# Side-chain edits in a minibinder against SpaK

The most distinctive residue of this site is a glutamate on an exposed strand of the target, the surface presentation of antigens protein SpaK from Arsenophonus. Its backbone pairs with the first strand of a 77-residue minibinder, while its side chain forms a salt bridge with a binder arginine.

Target sequence: MQMDLASLVTDAIKTMGKPDLFPQGHQLNNHSTITLELEELPDIHIAMVNDLPIIWANLGYVEFNVIRQLSEPLLACIISNHLPFFYPGQPAYFLNDENILELRANFSTTALEDPTQFAEAIDNFFQYMLNINKLLIG

Starting binder: NNNGELFLRVILYPDGSIKIILEYVDDDGNTVVVSDVVPAEDIPVFTTNDEGLSADLRAMRRFLDLLAAPERLRRLQ

That glutamate is E37, and the strand pairing runs along target T33, T35 and E37. The binder's helix lies against a largely nonpolar surface that includes target L36, F118, I122 and F126. Every structure and binding effect here comes from computation, with nothing measured. Each variant is compared with the parent, meaning the best design so far.

## 1. E to Y at position 71

Binder E71, in the helix, touches target P115 and sits against the like-charged D114. Tyrosine is predicted to be neutral, so the starting design stays the parent. The ring keeps the P115 contact, and removing the apparent repulsion brings no clear benefit.

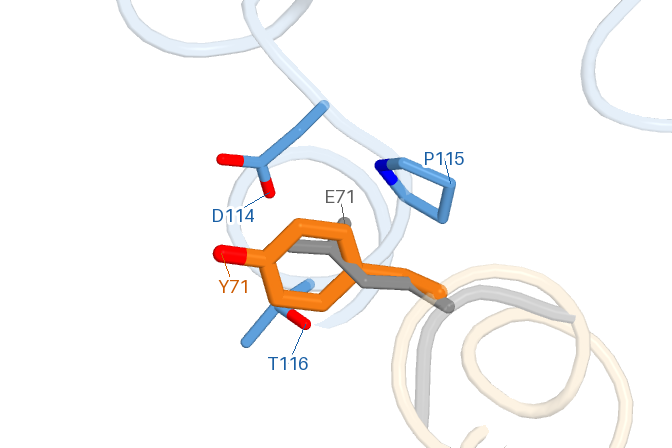
E to Y at position 71, with the old side chain gray, the new one orange, and target D114, P115 and T116 blue. Dashes in these pictures mark polar contacts in a single prediction; the description keeps to bonds found in a majority of the models.

## 2. V to F at position 10

Binder V10, in the first strand, makes backbone hydrogen bonds with target T35 and E37 and rests against L36. Phenylalanine is predicted to strengthen binding, and this variant becomes the parent.

The ring keeps those interactions and also reaches target V9, I13, M16 and I34, probably filling nonpolar space that valine is too short to occupy. Other contacts shift too: binder R9 gains a salt bridge to target D43, while binder G4 and V37 lose backbone hydrogen bonds.

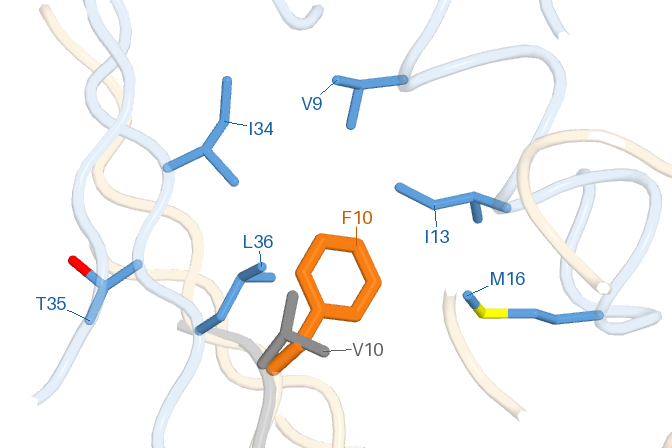
V to F at position 10, with target V9, I13, M16, I34 and L36.

## 3. N to L at position 2

Binder N2, in the N-terminal loop, only grazes target G25 and H26. Leucine scores about level with the parent and is not kept. It settles against target H26 as binder L6 loses that contact, which may amount to an even trade.

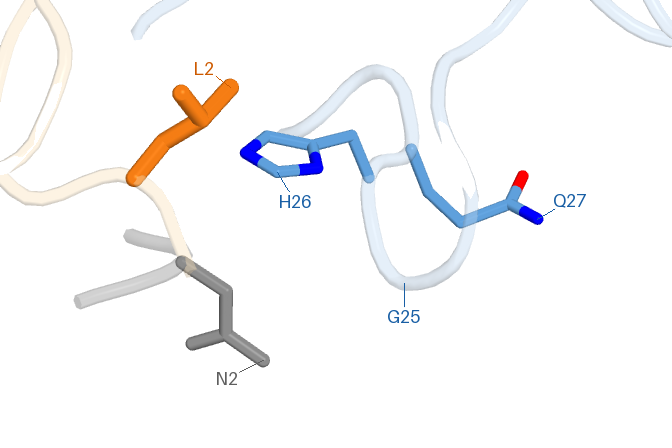
N to L at position 2, near target G25, H26 and Q27.

## 4. E to S at position 71

In the parent, binder E71 still lies against target P115 and near D114. Serine is predicted to be tolerated, and the parent is unchanged. It makes no lasting target contact, suggesting that the glutamate contributes little on balance.

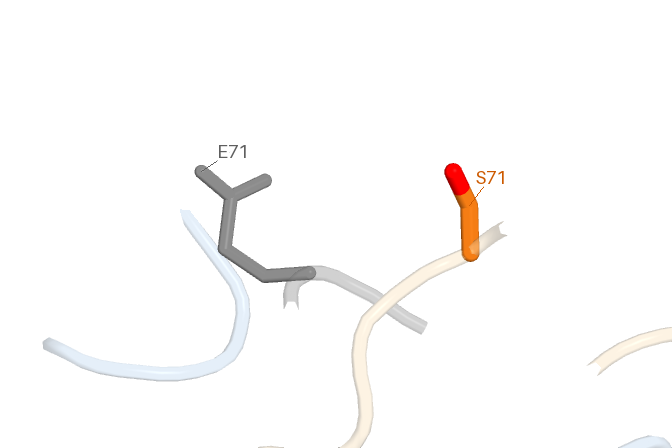
E to S at position 71, with the old binder overlaid on the new pose and no target residue near enough to draw.

## 5. N to T at position 2

This edit puts a small, branched polar residue where binder N2 brushes target G25 and H26. The predicted effect is neutral, so asparagine stays. Threonine finds no stable partner on the target, as might be expected of a peripheral tail.

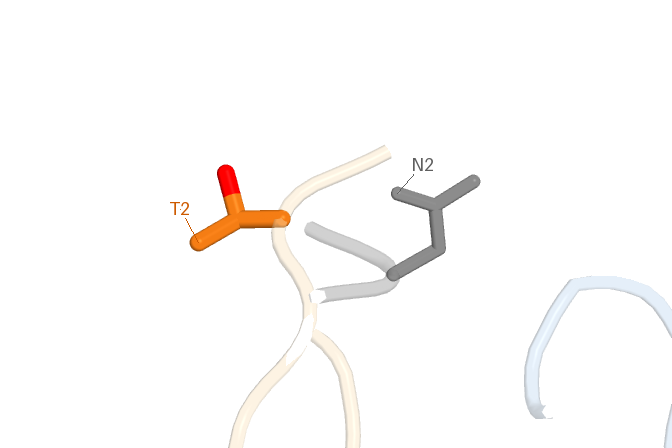
N to T at position 2, with the old binder superimposed on the new pose and no target residue in drawing range.

## 6. D to N at position 26

Binder D26, in the second strand, has only glancing contact with target H26. The amide is neither superior nor inferior by the score, and the parent stands. Asparagine is just as loosely engaged, so the charge here seems unimportant.

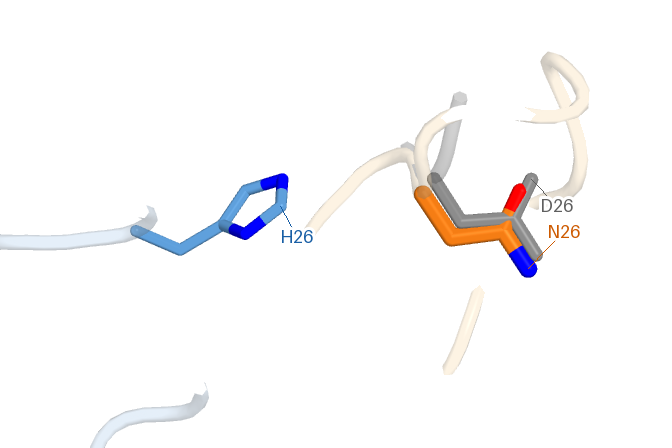
D to N at position 26, beside target H26.

## 7. M to F at position 60

From the helix, binder M60 contacts target L36, L38 and F126. Phenylalanine is predicted to be tolerated but is not adopted. It keeps target F126 and exchanges the leucines for I122 and D123, so the extra bulk appears to relocate the packing without improving it.

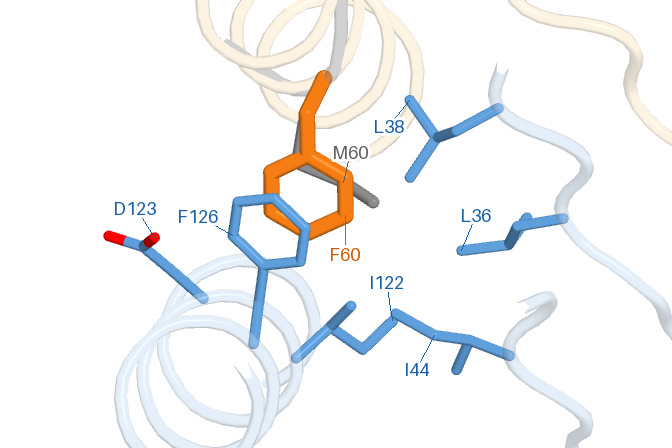
M to F at position 60, with target L36, L38, I122, D123 and F126.

## 8. L to I at position 57

Binder L57, also in the helix, leans on target F126 and L130. Its isomer is predicted to be neutral, leaving the parent in place. Isoleucine touches the same residues, which suggests that the exact branching matters little.

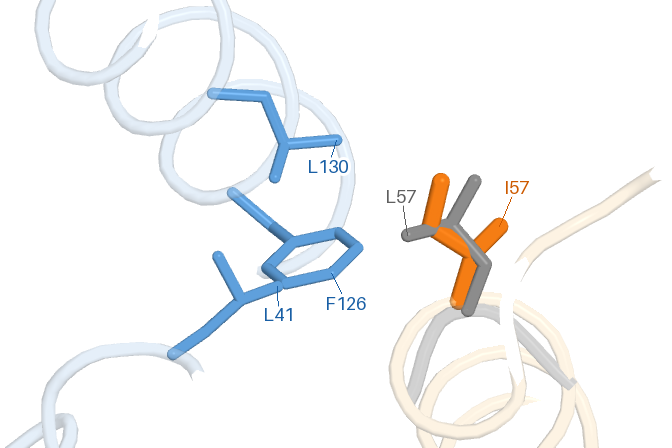
L to I at position 57, facing target L41, F126 and L130.

## 9. L to F at position 6

Just before the first strand, binder L6 touches target F22, H26 and Q27 and pairs its backbone with T33. Phenylalanine scores much like the parent and is set aside. The ring meets target P23, H26 and L28 with the backbone bond intact, so this target loop seems to accept different shapes.

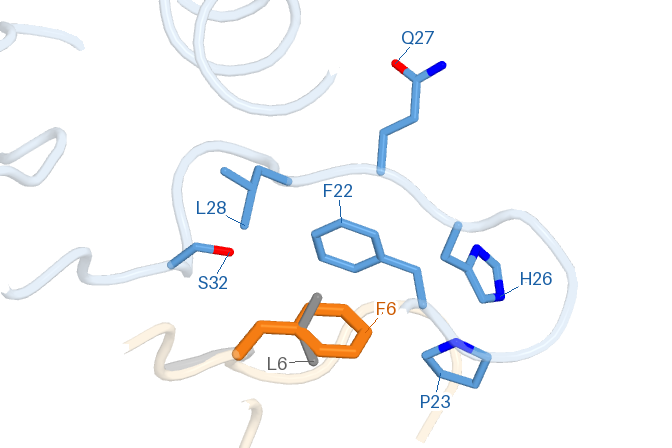
L to F at position 6, with target F22, P23, H26, Q27 and L28.

## 10. Y to I at position 24

Binder Y24, in the second strand, rests on target P23 and H26. Isoleucine is predicted to be tolerated, with no change of parent. It holds the same contacts, implying that neither the ring nor the hydroxyl is essential.

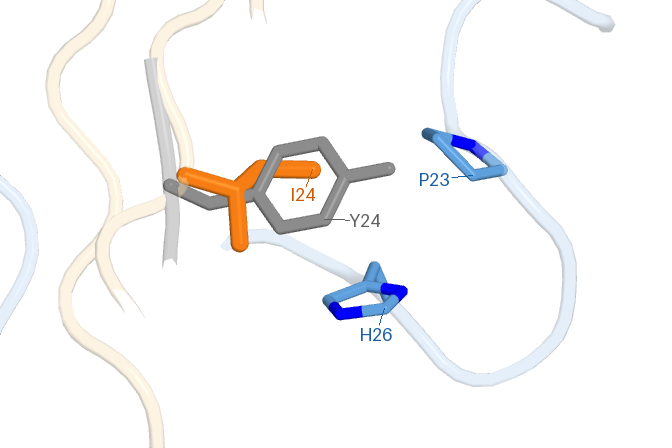
Y to I at position 24, next to target P23 and H26.

## 11. L to R at position 67

Binder L67 points from the helix toward target F118 and A119. Arginine is predicted to be severely damaging, and leucine is retained.

The new side chain lies among target V9, A12 and F118, and binder P70 loses its contact with target P115. The likely cost is burying a charge among nonpolar side chains that cannot replace the water it gives up.

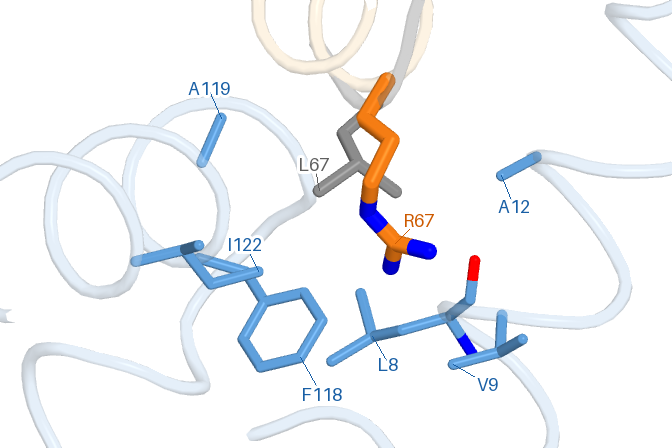
L to R at position 67, among target V9, A12, F118, A119 and I122.

## 12. L to E at position 57

Here an acid replaces binder L57, which lies against target F126 and L130. The edit is predicted to be beneficial, and the new parent carries both F10 and E57.

Glutamate touches the same residues and forms no salt bridge with the target, so local contacts do not explain the gain. Small shifts elsewhere may contribute: binder I20, V37 and P44 pick up target I13, K18 and M16, respectively, although binder F10 and F63 lose M16.

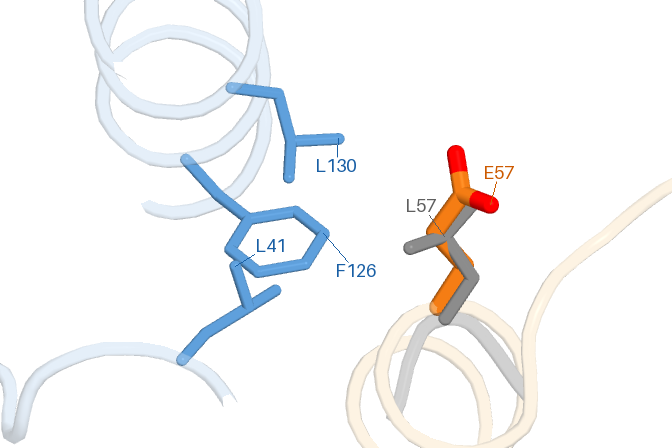
L to E at position 57, with target L41, F126 and L130.

## 13. E to D at position 71

This edit shortens binder E71, still beside target P115 and D114. Aspartate is predicted to be neutral and is not carried forward. It keeps both neighbors and adds a hydrogen bond to target T116, which may be worth little where water can compete.

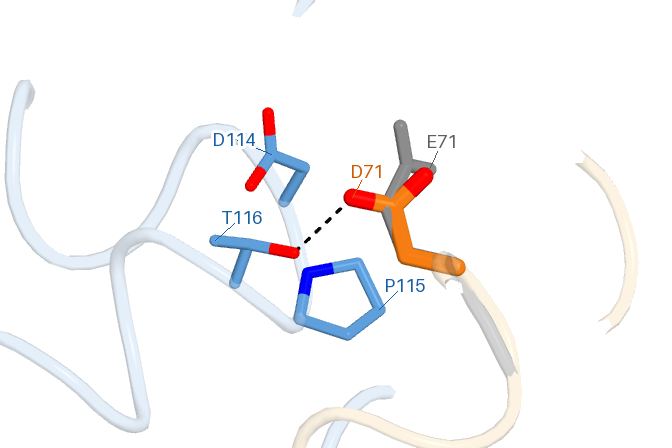
E to D at position 71, near target D114, P115 and T116.

## 14. I to Y at position 43

Binder I43, in a loop, hardly reaches target M16. Tyrosine is predicted to weaken binding, so the parent keeps isoleucine.

Tyrosine lies against target M16 and hydrogen bonds to the backbone of M16 and G17. However, binder I20, P44 and L66 lose target I13, M16 and A12, respectively. Fitting the ring may disturb more useful packing than it creates, though contacts gained elsewhere make this uncertain.

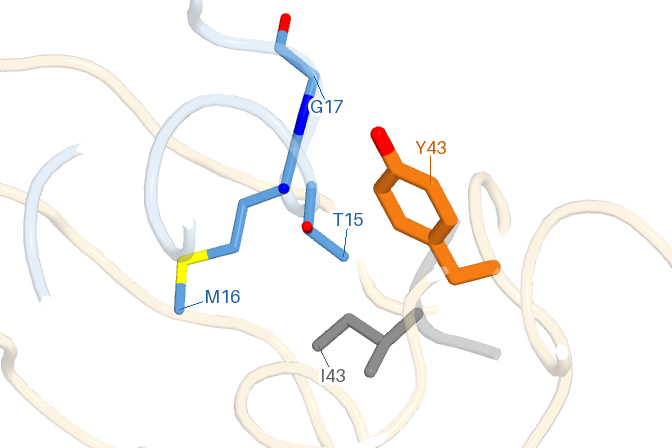
I to Y at position 43, beside target T15, M16 and G17.

## 15. R to H at position 9

Binder R9, in the first strand, touches target T35 and forms salt bridges with E37 and D43. Histidine is predicted to be tolerated, and the parent stays. It contacts target T35 and hydrogen bonds to E37, apparently an adequate substitute for the ion pairs.

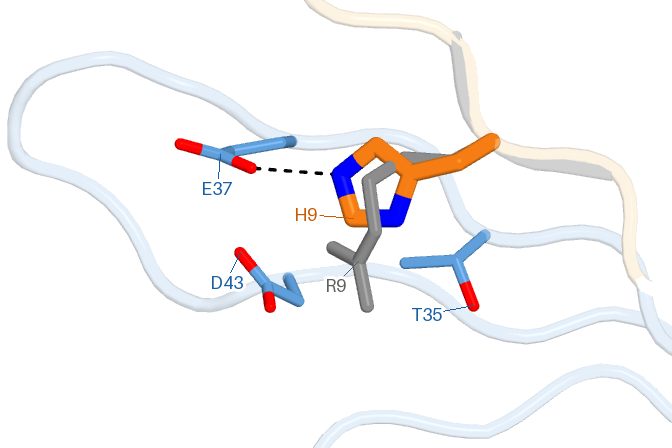
R to H at position 9, with target T35, E37 and D43.

## 16. L to Q at position 6

Binder L6 now contacts target H26, Q27 and L28, alongside its backbone bond to T33. Glutamine is level by the score and is not kept. It hydrogen bonds to target S32 and the backbone of Q27 and N29, perhaps only repaying the cost of shedding water. Binder R9 also loses its bridge to target D43.

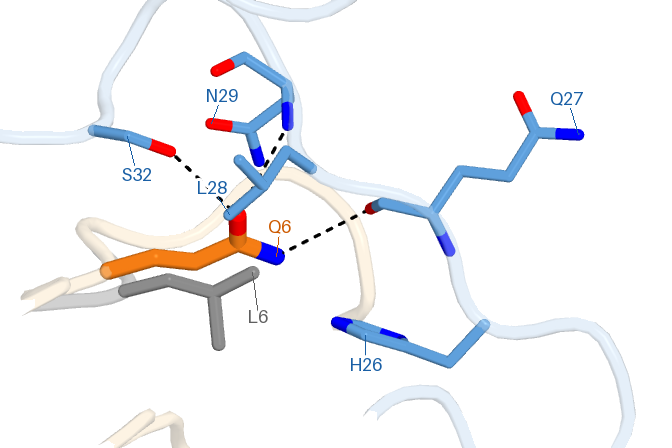
L to Q at position 6, with target H26, Q27, L28, N29 and S32.

## 17. F to M at position 63

Binder F63, in the helix, sits against target L36. Methionine is predicted to be neutral, so phenylalanine remains. The L36 contact survives, suggesting that a flexible nonpolar chain serves about as well as a ring.

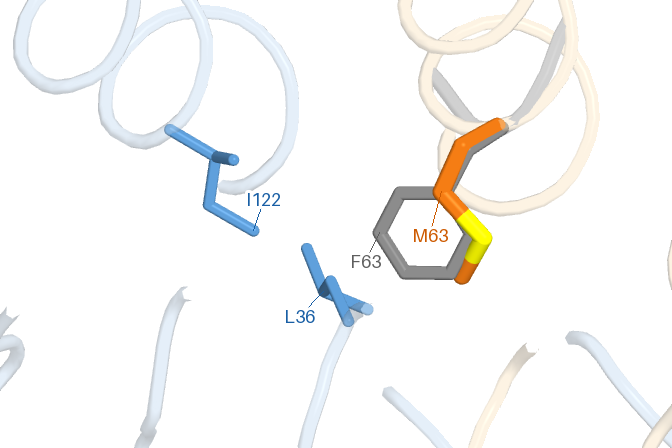
F to M at position 63, near target L36 and I122.

## 18. L to G at position 6

This edit removes the binder side chain that touches target H26, Q27 and L28. Glycine is predicted to be tolerated, without displacing the parent. Its backbone still pairs with target T33 and also bonds to S32. Every residue tried here keeps the T33 pairing, which probably matters more than the side chain.

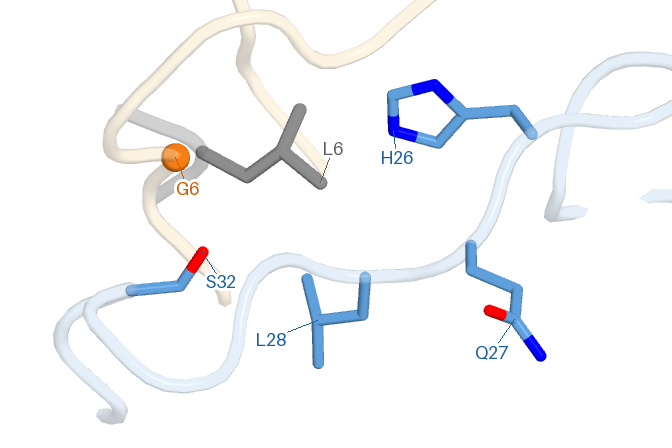
L to G at position 6, with target H26, Q27, L28 and S32.

## The best design and what SpaK wants

The best design combines V to F at position 10 with L to E at position 57. It is far superior to the start by the score, and its interface is predicted with confidence.

Final binder: NNNGELFLRFILYPDGSIKIILEYVDDDGNTVVVSDVVPAEDIPVFTTNDEGLSADERAMRRFLDLLAAPERLRRLQ

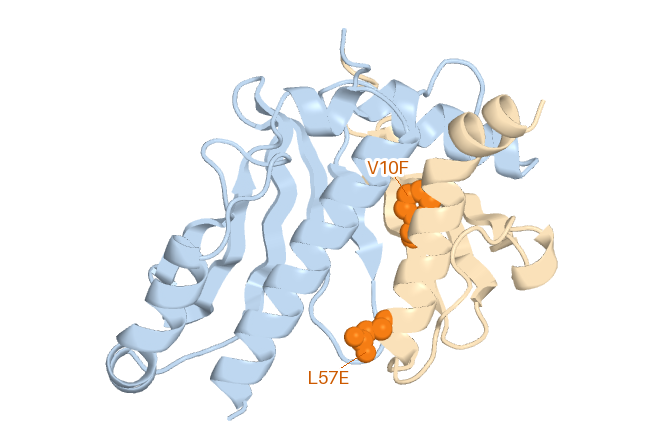
The whole final complex, with the target pale blue, the binder pale orange, and side chains that differ from the start as orange spheres.

The predictions favor a binder strand, supplied here by positions 6 to 12, that pairs with target T33, T35 and E37. Position 10 does better with a large aromatic side chain reaching target V9, I13, I34 and L36. On the binder helix, they favor leucine at 67 against target F118 and A119, and accept either methionine or phenylalanine at 60 and 63. Glutamate is preferred at 57, for reasons that remain unclear.

Binder positions 2, 6, 9, 24, 26 and 71 accept every substitution tried, and extra hydrogen bonds there bring no clear predicted gain. The things to avoid, by these predictions, are a bulky tyrosine at 43 beside target M16 and, above all, a charged residue such as arginine in the nonpolar patch around position 67.